The starting design was a 126-residue nanobody directed at a glycosyl hydrolase from Alphaproteobacteria, possibly a single domain of the enzyme. Residues are numbered sequentially along each chain, not by an antibody scheme. All structures and binding effects here are computed estimates that await experimental confirmation.

Target: MPLPEDETINALVSAASLPTRLYAALPSGIWESQDAGVVWSQRSSASALAVAVHPTNADHVVAVTGNGLFESRDGGANWTALARA

Starting nanobody: QVQLVESGGGLVQAGGSLRLSCAVSGRLFSNDVLGWFRQAPGKEREFVATIRVGTGITLYADSVKGRFTISRDTAKNMVFLQMNSLKIEDTALYYCAVIAFIPLPGTGKYRYRQYWGQGTQVTVSS

Co-folded model of the target and the binder:
């Protein structure tokens, strides 16, 4: 589905190793695209302020959320807390 | 607002060539993705070729690599898709699109929009 057009994107990153892969941090959570931003999947529902992606691994993502700092190694399918708020 | 008008579609024999054009009106920003997508009957719309506006980095679907070339004329605000060695499976409605990440001034934040043309039909015959 498209990204919510009624929300502000707090952070937007593309994966250097796979430029069609995007991650966006929104109040509604972390969103991921595999097609350069046409179709998006919500990967986390925690309100997100920032996101970063590993330069050589498009599946390795770190997010800053209202619940703390989280890491995924599978493109946002599963998250592990690095530090809770 | 961004408006997009495609042209150049038509009927062509397999092995032939066709060049699609897209006239873009409105402002584009550096993180915007500009490109071509296609939809065949009964299939989902698929990515064909894109350019990141600020970097000029191009990307191609595996199915078209080596046969299709995306390019821009920045002065005329035009986007092109040169399609060579056409195959029957290239038959589709071809859309020009902008995936926009519109900056909110002074914030480092964005708003998201998609802009699509009406499409131009490409039909490849045997």
């Amino acid at each position: 589905m498209p990204l919510p057009e009624d929300e502000t994107i707090n952070a937007l990153v593309s994966a250097a190793s796979l430029p069609t892969r995007l991650y966006a941090a929104l109040p509604s959570g972390i969103w991921e695209s595999q097609d350069a931003g046409v179709v998006w999947s919500q990967r986390s529902s925690a309100s997100a302020l920032a996101v970063a992606v590993h330069p050589t691994n498009a599946d390795h993502v770190v997010a800053v959320t209202g619940n703390g700092l989280f890491e995924s190694r599978d493109g946002g399918a599963n998250w592990t807390a690095l530090a809770r708020a | 607002q961004v408006q997009l008008v495609e042209s150049g579609g038509g009927l062509v024999q397999a092995g032939g060539s066709l060049r699609l054009s897209c006239a873009v009106s409105g402002r584009l920003f550096s993180n915007d993705v500009l490109g071509w997508f296609r939809q065949a009957p009964g299939k989902e719309r698929e990515f064909v070729a894109t350019i990141r506006v600020g970097t000029g980095i191009t990307l191609y679907a595996d199915s078209v690599k080596g046969r299709f070339t995306i390019s821009r004329d920045t002065a005329k605000n035009m986007v092109f898709l040169q399609m060579n060695s056409l195959k029957i499976e290239d038959t589709a409605l071809y859309y020009c699109a902008v995936i926009a990440f519109i900056p909110l001034p002074g914030t480092g934040k964005y708003r998201y929009r998609q802009y699509w043309g009406q499409g131009t039909q490409v039909t490849v015959s045997s």

The nanobody engaged mainly through CDR3. Its F101 lay against target I9, L12, L22 and W40, while Y110 paired backbone to backbone with target I9 and touched I9 and L12. Y112 rested on target P2, L3, G37 and W40, hydrogen-bonding to W40 and the G37 backbone. Framework residues met target T20 and V38, and L59 in CDR2 covered target P19 and T20. Each round edited the best nanobody so far, termed the parent.

In round 1, Y110->W + Y112->M greatly weakened predicted binding. The variant could not be placed reliably on the target. Methionine lacks the ring and hydroxyl of Y112, and tryptophan needs more room beside target I9 and L12, so either edit could have been responsible.

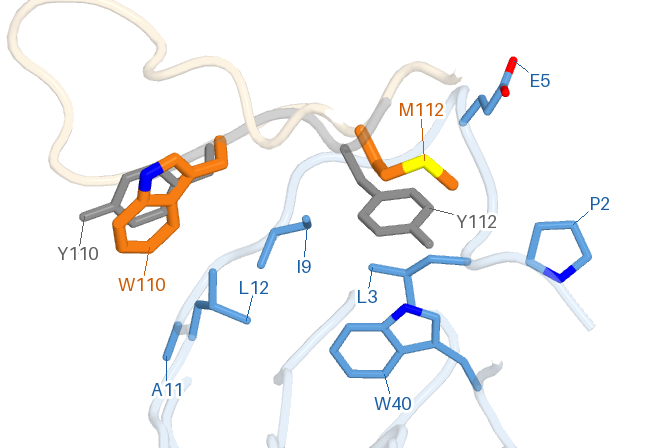
Y112->M and Y110->W near target L3, I9, L12 and W40, with old side chains gray, new ones orange and target residues blue. Here and below, any dashes link polar atoms that lie close in one sampled model; the discussion ignores those that don't recur across predictions.

Introduced in round 2, I99->V + F101->K + L104->A + Y110->A severely compromised modelled affinity. No dependable pose emerged. These CDR3 edits shrank three side chains and put a charge where F101 had met the hydrophobic patch around target L12, plausibly disrupting the packing there.

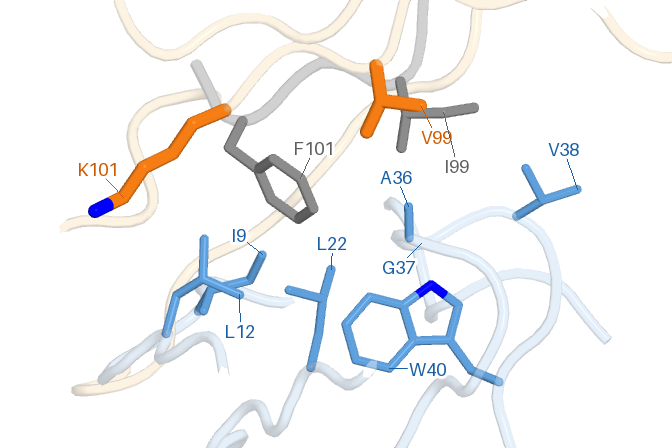
I99->V and F101->K, laid onto the parent's pose, near target I9, L12, V38 and W40.

The predicted affinity conferred by R111->K + Q114->R in round 3 roughly equalled the parent's. In CDR3, K111 only grazed target E7, where arginine had packed, and R114 exchanged a hydrogen bond to the target V38 backbone for contact with target P2. Gains and losses apparently balanced, and the parent was kept.

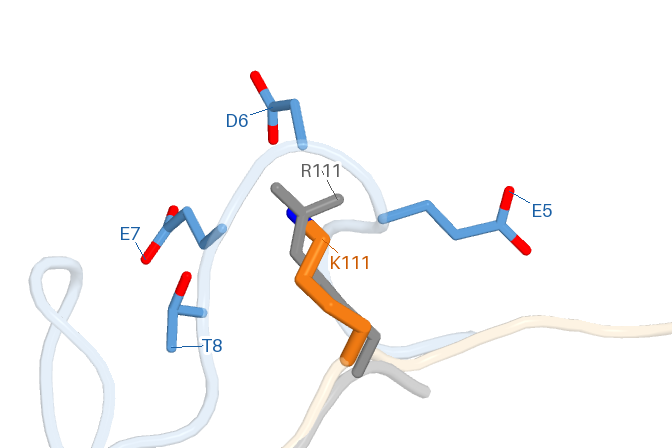
R111->K beside target E5, D6, E7 and T8.

Computed affinity following L104->M + R111->H in round 4 turned out lower. Both positions loosened their hold, on target T8 and E7 respectively, and binder R113 stopped packing against target E5. Histidine, shorter than arginine and mostly uncharged, may have suited this acidic loop poorly, although its effect was not isolated.

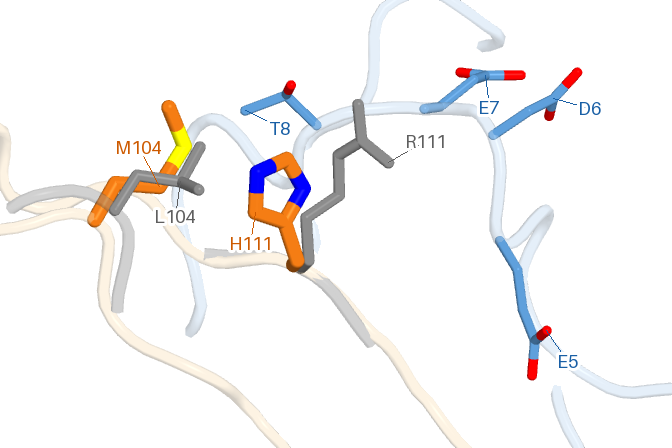
R111->H and L104->M along target E5 to T8.

With N31->K + V33->T in round 5, the nanobody was predicted to bind more tightly, and this variant became the parent. In CDR1, K31 came within marginal reach of target L12, and T33 skimmed target A36 as valine had. Threonine added a hydroxyl near the target backbone, but such faint contacts did not explain the gain.

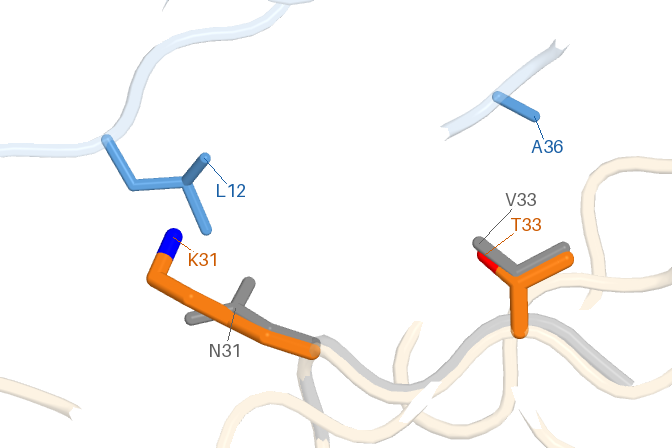
V33->T and N31->K near target A36 and L12.

In round 6, Q114->K strengthened predicted binding and was carried forward. Lysine kept the hydrogen bond to the target V38 backbone, and its own backbone gained one to target E5. Its positive charge may also have complemented the acidic stretch from target E5 to E7.

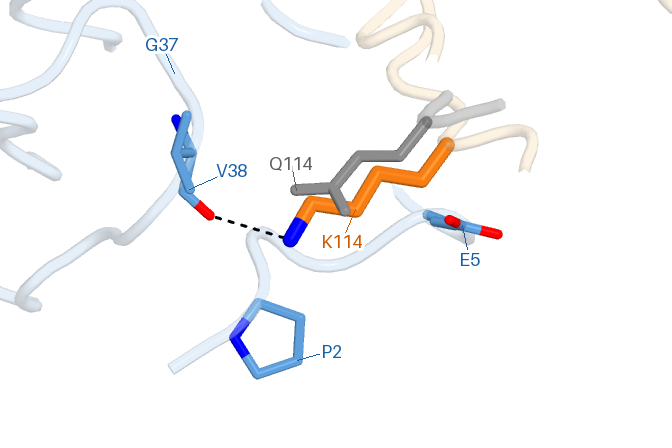
Q114->K among target P2, E5, G37 and V38.

Introduced in round 7, T33->N left modelled affinity badly compromised. In the parent, T33 now hydrogen-bonded to the target A36 backbone, and asparagine did likewise, but binder K114 lost its bond to target E5. This hardly accounted for so large a drop; threonine's compact, branched shape may have mattered.

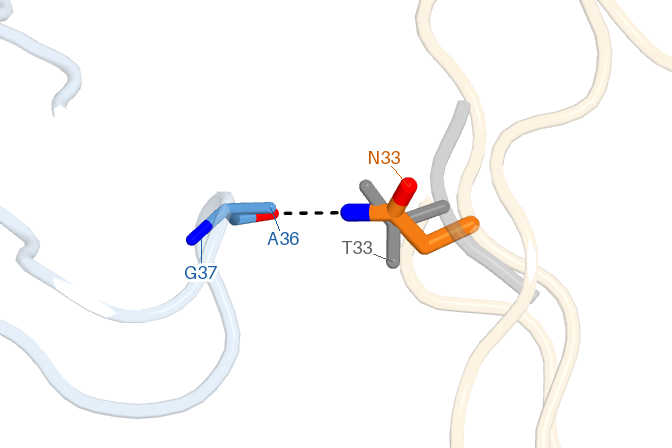
T33->N beside target A36 and G37.

The predicted affinity conferred by I57->S + F101->L + L104->I + R111->K in round 8 trailed the parent's by a wide margin. The model found no convincing arrangement. The edits removed the CDR2 isoleucine resting on target P19, the ring against target L12 and W40, and the arginine that by then hydrogen-bonded to the backbone of target E5 and E7. Their separate costs were unresolved.

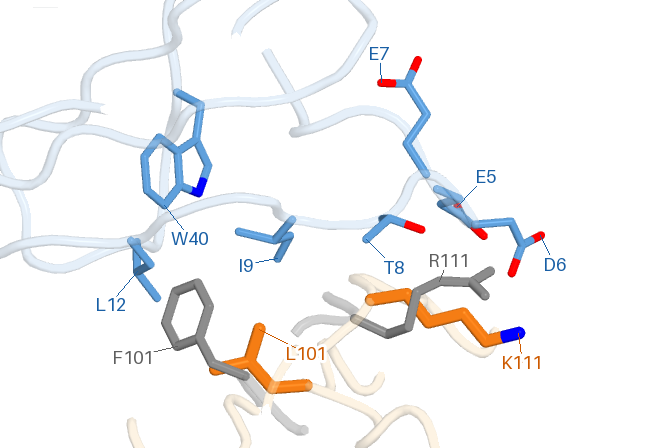
R111->K and F101->L near target E5, E7, L12 and W40.

Computed affinity following T33->V + F101->L + Y110->N + Y112->F in round 9 was far lower. The pose became uncertain. Two rings that had covered target I9 and L12 were gone, as were the hydroxyls at binder positions 33 and 112, so losses of both packing and hydrogen bonding probably contributed.

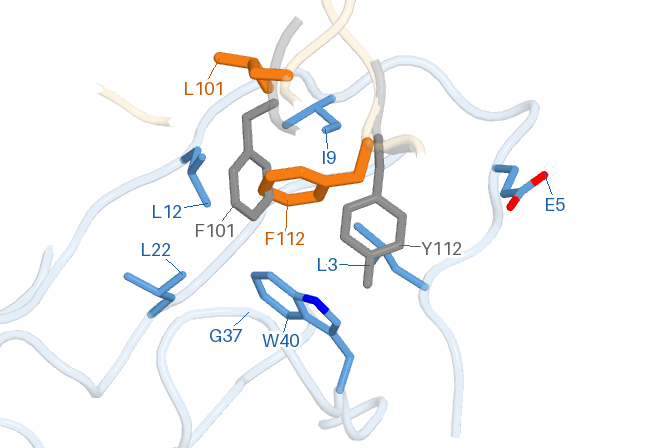
Y112->F and F101->L near target L3, I9, L12 and W40.

With I99->M in round 10, the nanobody was expected to bind much as before, and the parent was retained. Methionine made only glancing contact with target G37 and V38, where isoleucine had packed, and binder Y112 lost target W40. Framework F47 settled against target V38, perhaps compensating.

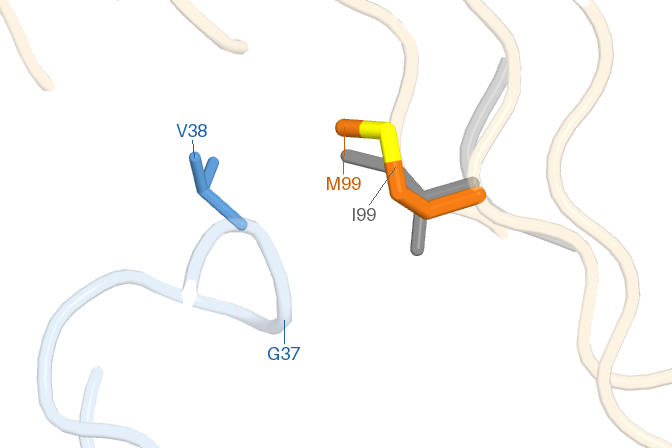
I99->M beside target G37 and V38.

In round 11, I57->L + I99->A + G108->L + Y112->E sharply weakened predicted binding. No trustworthy complex was obtained. Glutamate replaced a ring that had lain on target L3, E5 and W40, bringing negative charge toward an acidic loop. Lost bulk at binder position 99 or added bulk at 108, near target N10, could also have hurt.

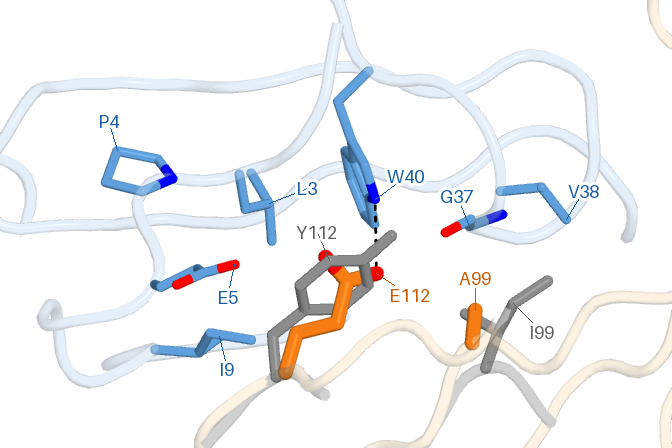
Y112->E and I99->A near target L3, E5, V38 and W40.

Introduced in round 12, T33->I + L104->V + Y110->S + Y112->V heavily compromised modelled affinity. The variant's placement was unreliable. Serine and valine were presumably too small to cover target L3, I9, L12 and W40 as the tyrosines had, and isoleucine lacked threonine's hydroxyl for target A36.

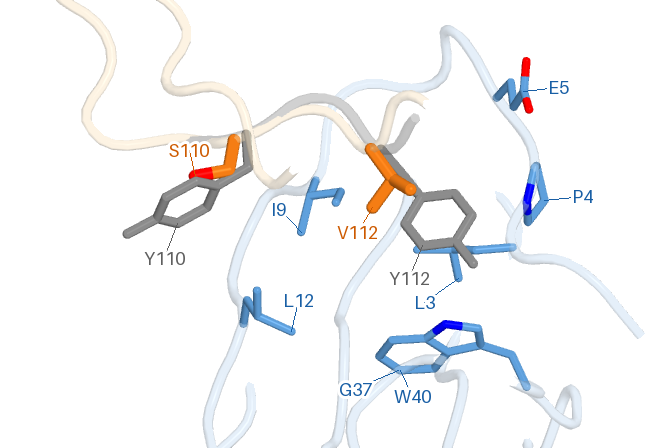
Y112->V and Y110->S near target L3, I9, L12 and W40.

The predicted affinity conferred by I99->R in round 13 trailed the parent's. Arginine merely brushed target G37 and V38, while binder T33 and Y112 lost their hydrogen bonds to the backbone of target A36 and G37. In this setting, the long, charged side chain seemed to disturb its neighbours without forming a bond of its own.

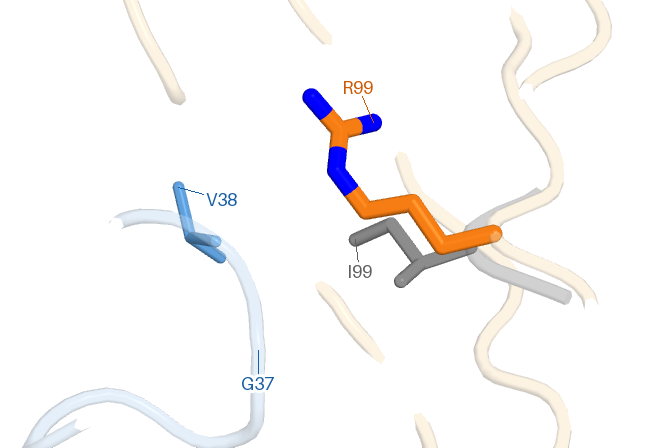
I99->R beside target G37 and V38.

Computed affinity following R52->I + R111->E in round 14 turned out much lower. In CDR2, I52 packed against target A36, which arginine had scarcely reached. E111, however, made no lasting contact, forfeiting the bonds to the backbone of target E5 and E7, and binder Y112 lost its hydrogen bonds. Repulsion from the acidic loop was a likely cause.

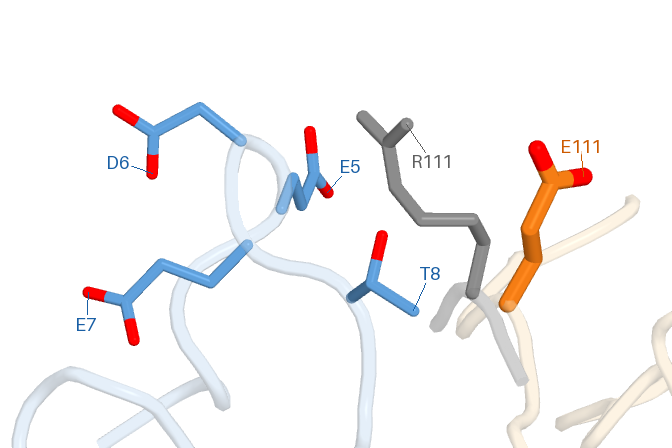
R111->E beside target E5, D6, E7 and T8.

With R52->I + R111->K in round 15, the nanobody was predicted to bind more loosely. I52 again met target A36, while K111 skirted the acidic loop without arginine's hydrogen bonds. This variant differed from the previous one only at position 111, so its milder loss suggested that positive charge was better tolerated there than negative.

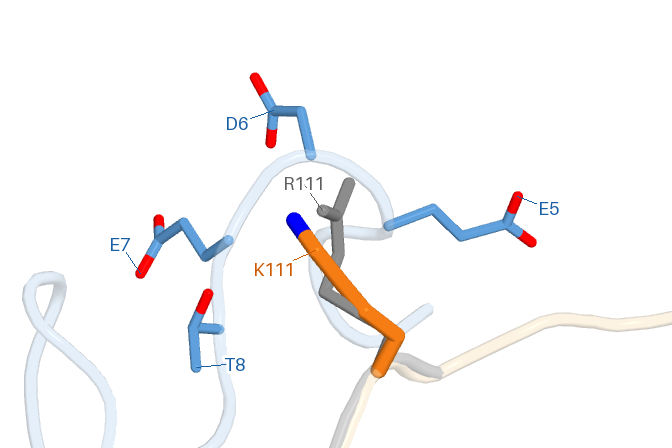
R111->K along target E5 to T8.

In round 16, R52->I + G54->S + I99->R + K109->R strengthened predicted binding, and all were carried forward. I52 packed against target A36, and R99 now hydrogen-bonded to the target G37 backbone while lying on target V38. R109 preserved lysine's contacts with target T8 and N10, and S54 in CDR2 had no stable partner. Removing the arginine at 52 may have made room for one at 99, or eased repulsion between them, but that pairing was not tested alone.

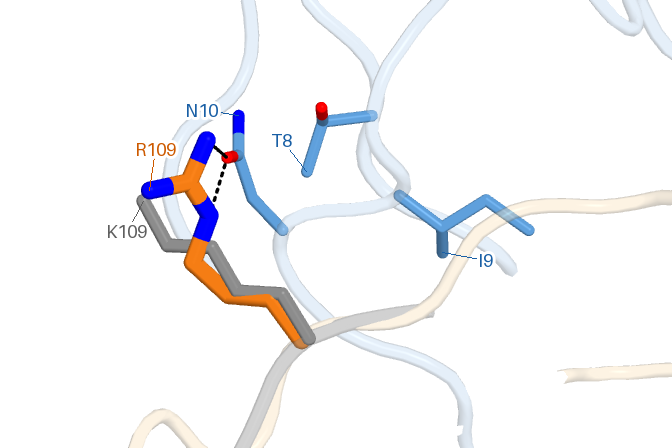
K109->R beside target T8, I9 and N10.

Introduced in round 17, R109->K essentially conserved modelled affinity, and the parent stood. Both side chains lay along target T8 and N10 and hydrogen-bonded to N10. Either long, basic residue evidently served, so the preceding gain probably came from the other edits.

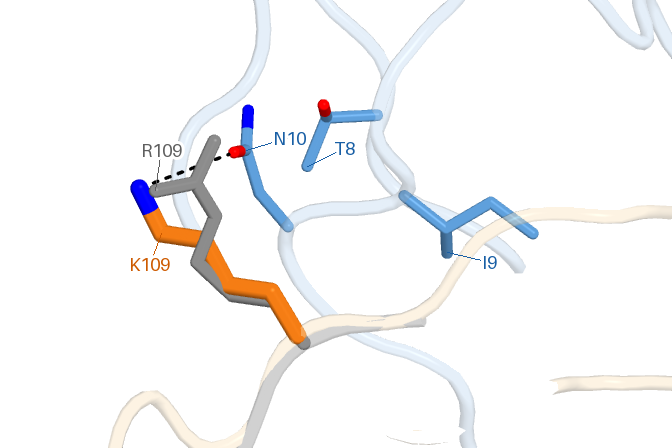
R109->K beside target T8, I9 and N10.

The predicted affinity conferred by T33->P + L59->M + G108->A + R109->G in round 18 fell far below the parent's. Glycine gave up the packing and hydrogen bond at target N10, and binder R111 lost its bond to target E5. The other edited positions kept their contacts, pointing to position 109, although proline could also have strained CDR1.

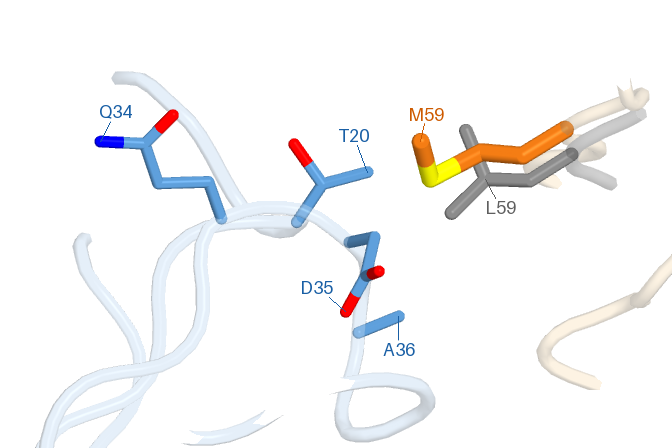
L59->M near target T20, Q34, D35 and A36.

Computed affinity following L59->F in round 19 was lower. Phenylalanine touched target T20 and D35 as leucine had, but binder I52 came away from target A36. The larger, rigid ring may have displaced CDR2.

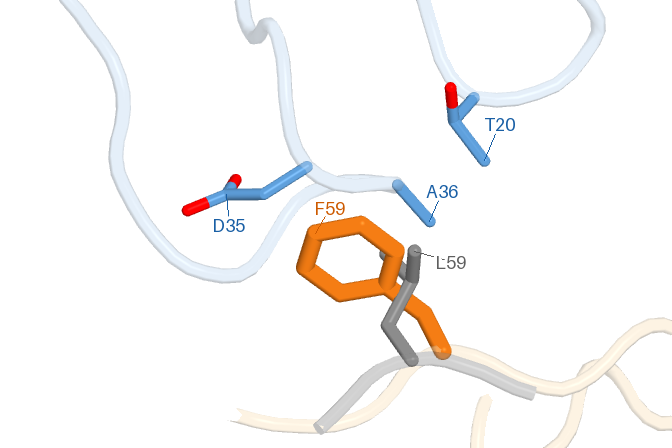
L59->F near target T20, D35 and A36.

The best design was the round 16 variant, carrying N31->K + V33->T + R52->I + G54->S + I99->R + K109->R + Q114->K. It had a confidently modelled interface and was predicted to bind far better than the starting nanobody.

Final nanobody: QVQLVESGGGLVQAGGSLRLSCAVSGRLFSKDTLGWFRQAPGKEREFVATIIVSTGITLYADSVKGRFTISRDTAKNMVFLQMNSLKIEDTALYYCAVRAFIPLPGTGRYRYRKYWGQGTQVTVSS

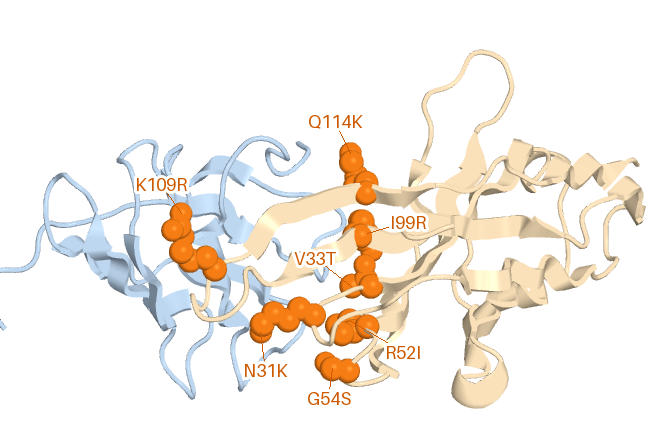
The final complex, with the target pale blue, the nanobody pale orange and side chains that differ from the start as orange spheres.

Overall, the predictions favored an aromatic CDR3 core: F101 against target L3, I9, L12 and W40, Y110 along the target I9 strand, and Y112 over target L3 and E5. Every variant altering these residues lost a reliable pose, although none was changed alone. Around the core, they favored basic residues, with R111 and K114 at the acidic target loop and lysine or arginine at 109 for target N10.

Near target A36 to V38, the preferred combination was a compact T33, a hydrophobic I52 and R99, the last benefiting only in company with other edits. Aliphatic I57 and L59 covered target P19, T20 and D35, and K31 reached target L12. The predictions argued against acidic side chains facing target E5 to E7, shrinking the core rings, removing the side chain at 109, asparagine at 33 and phenylalanine at 59.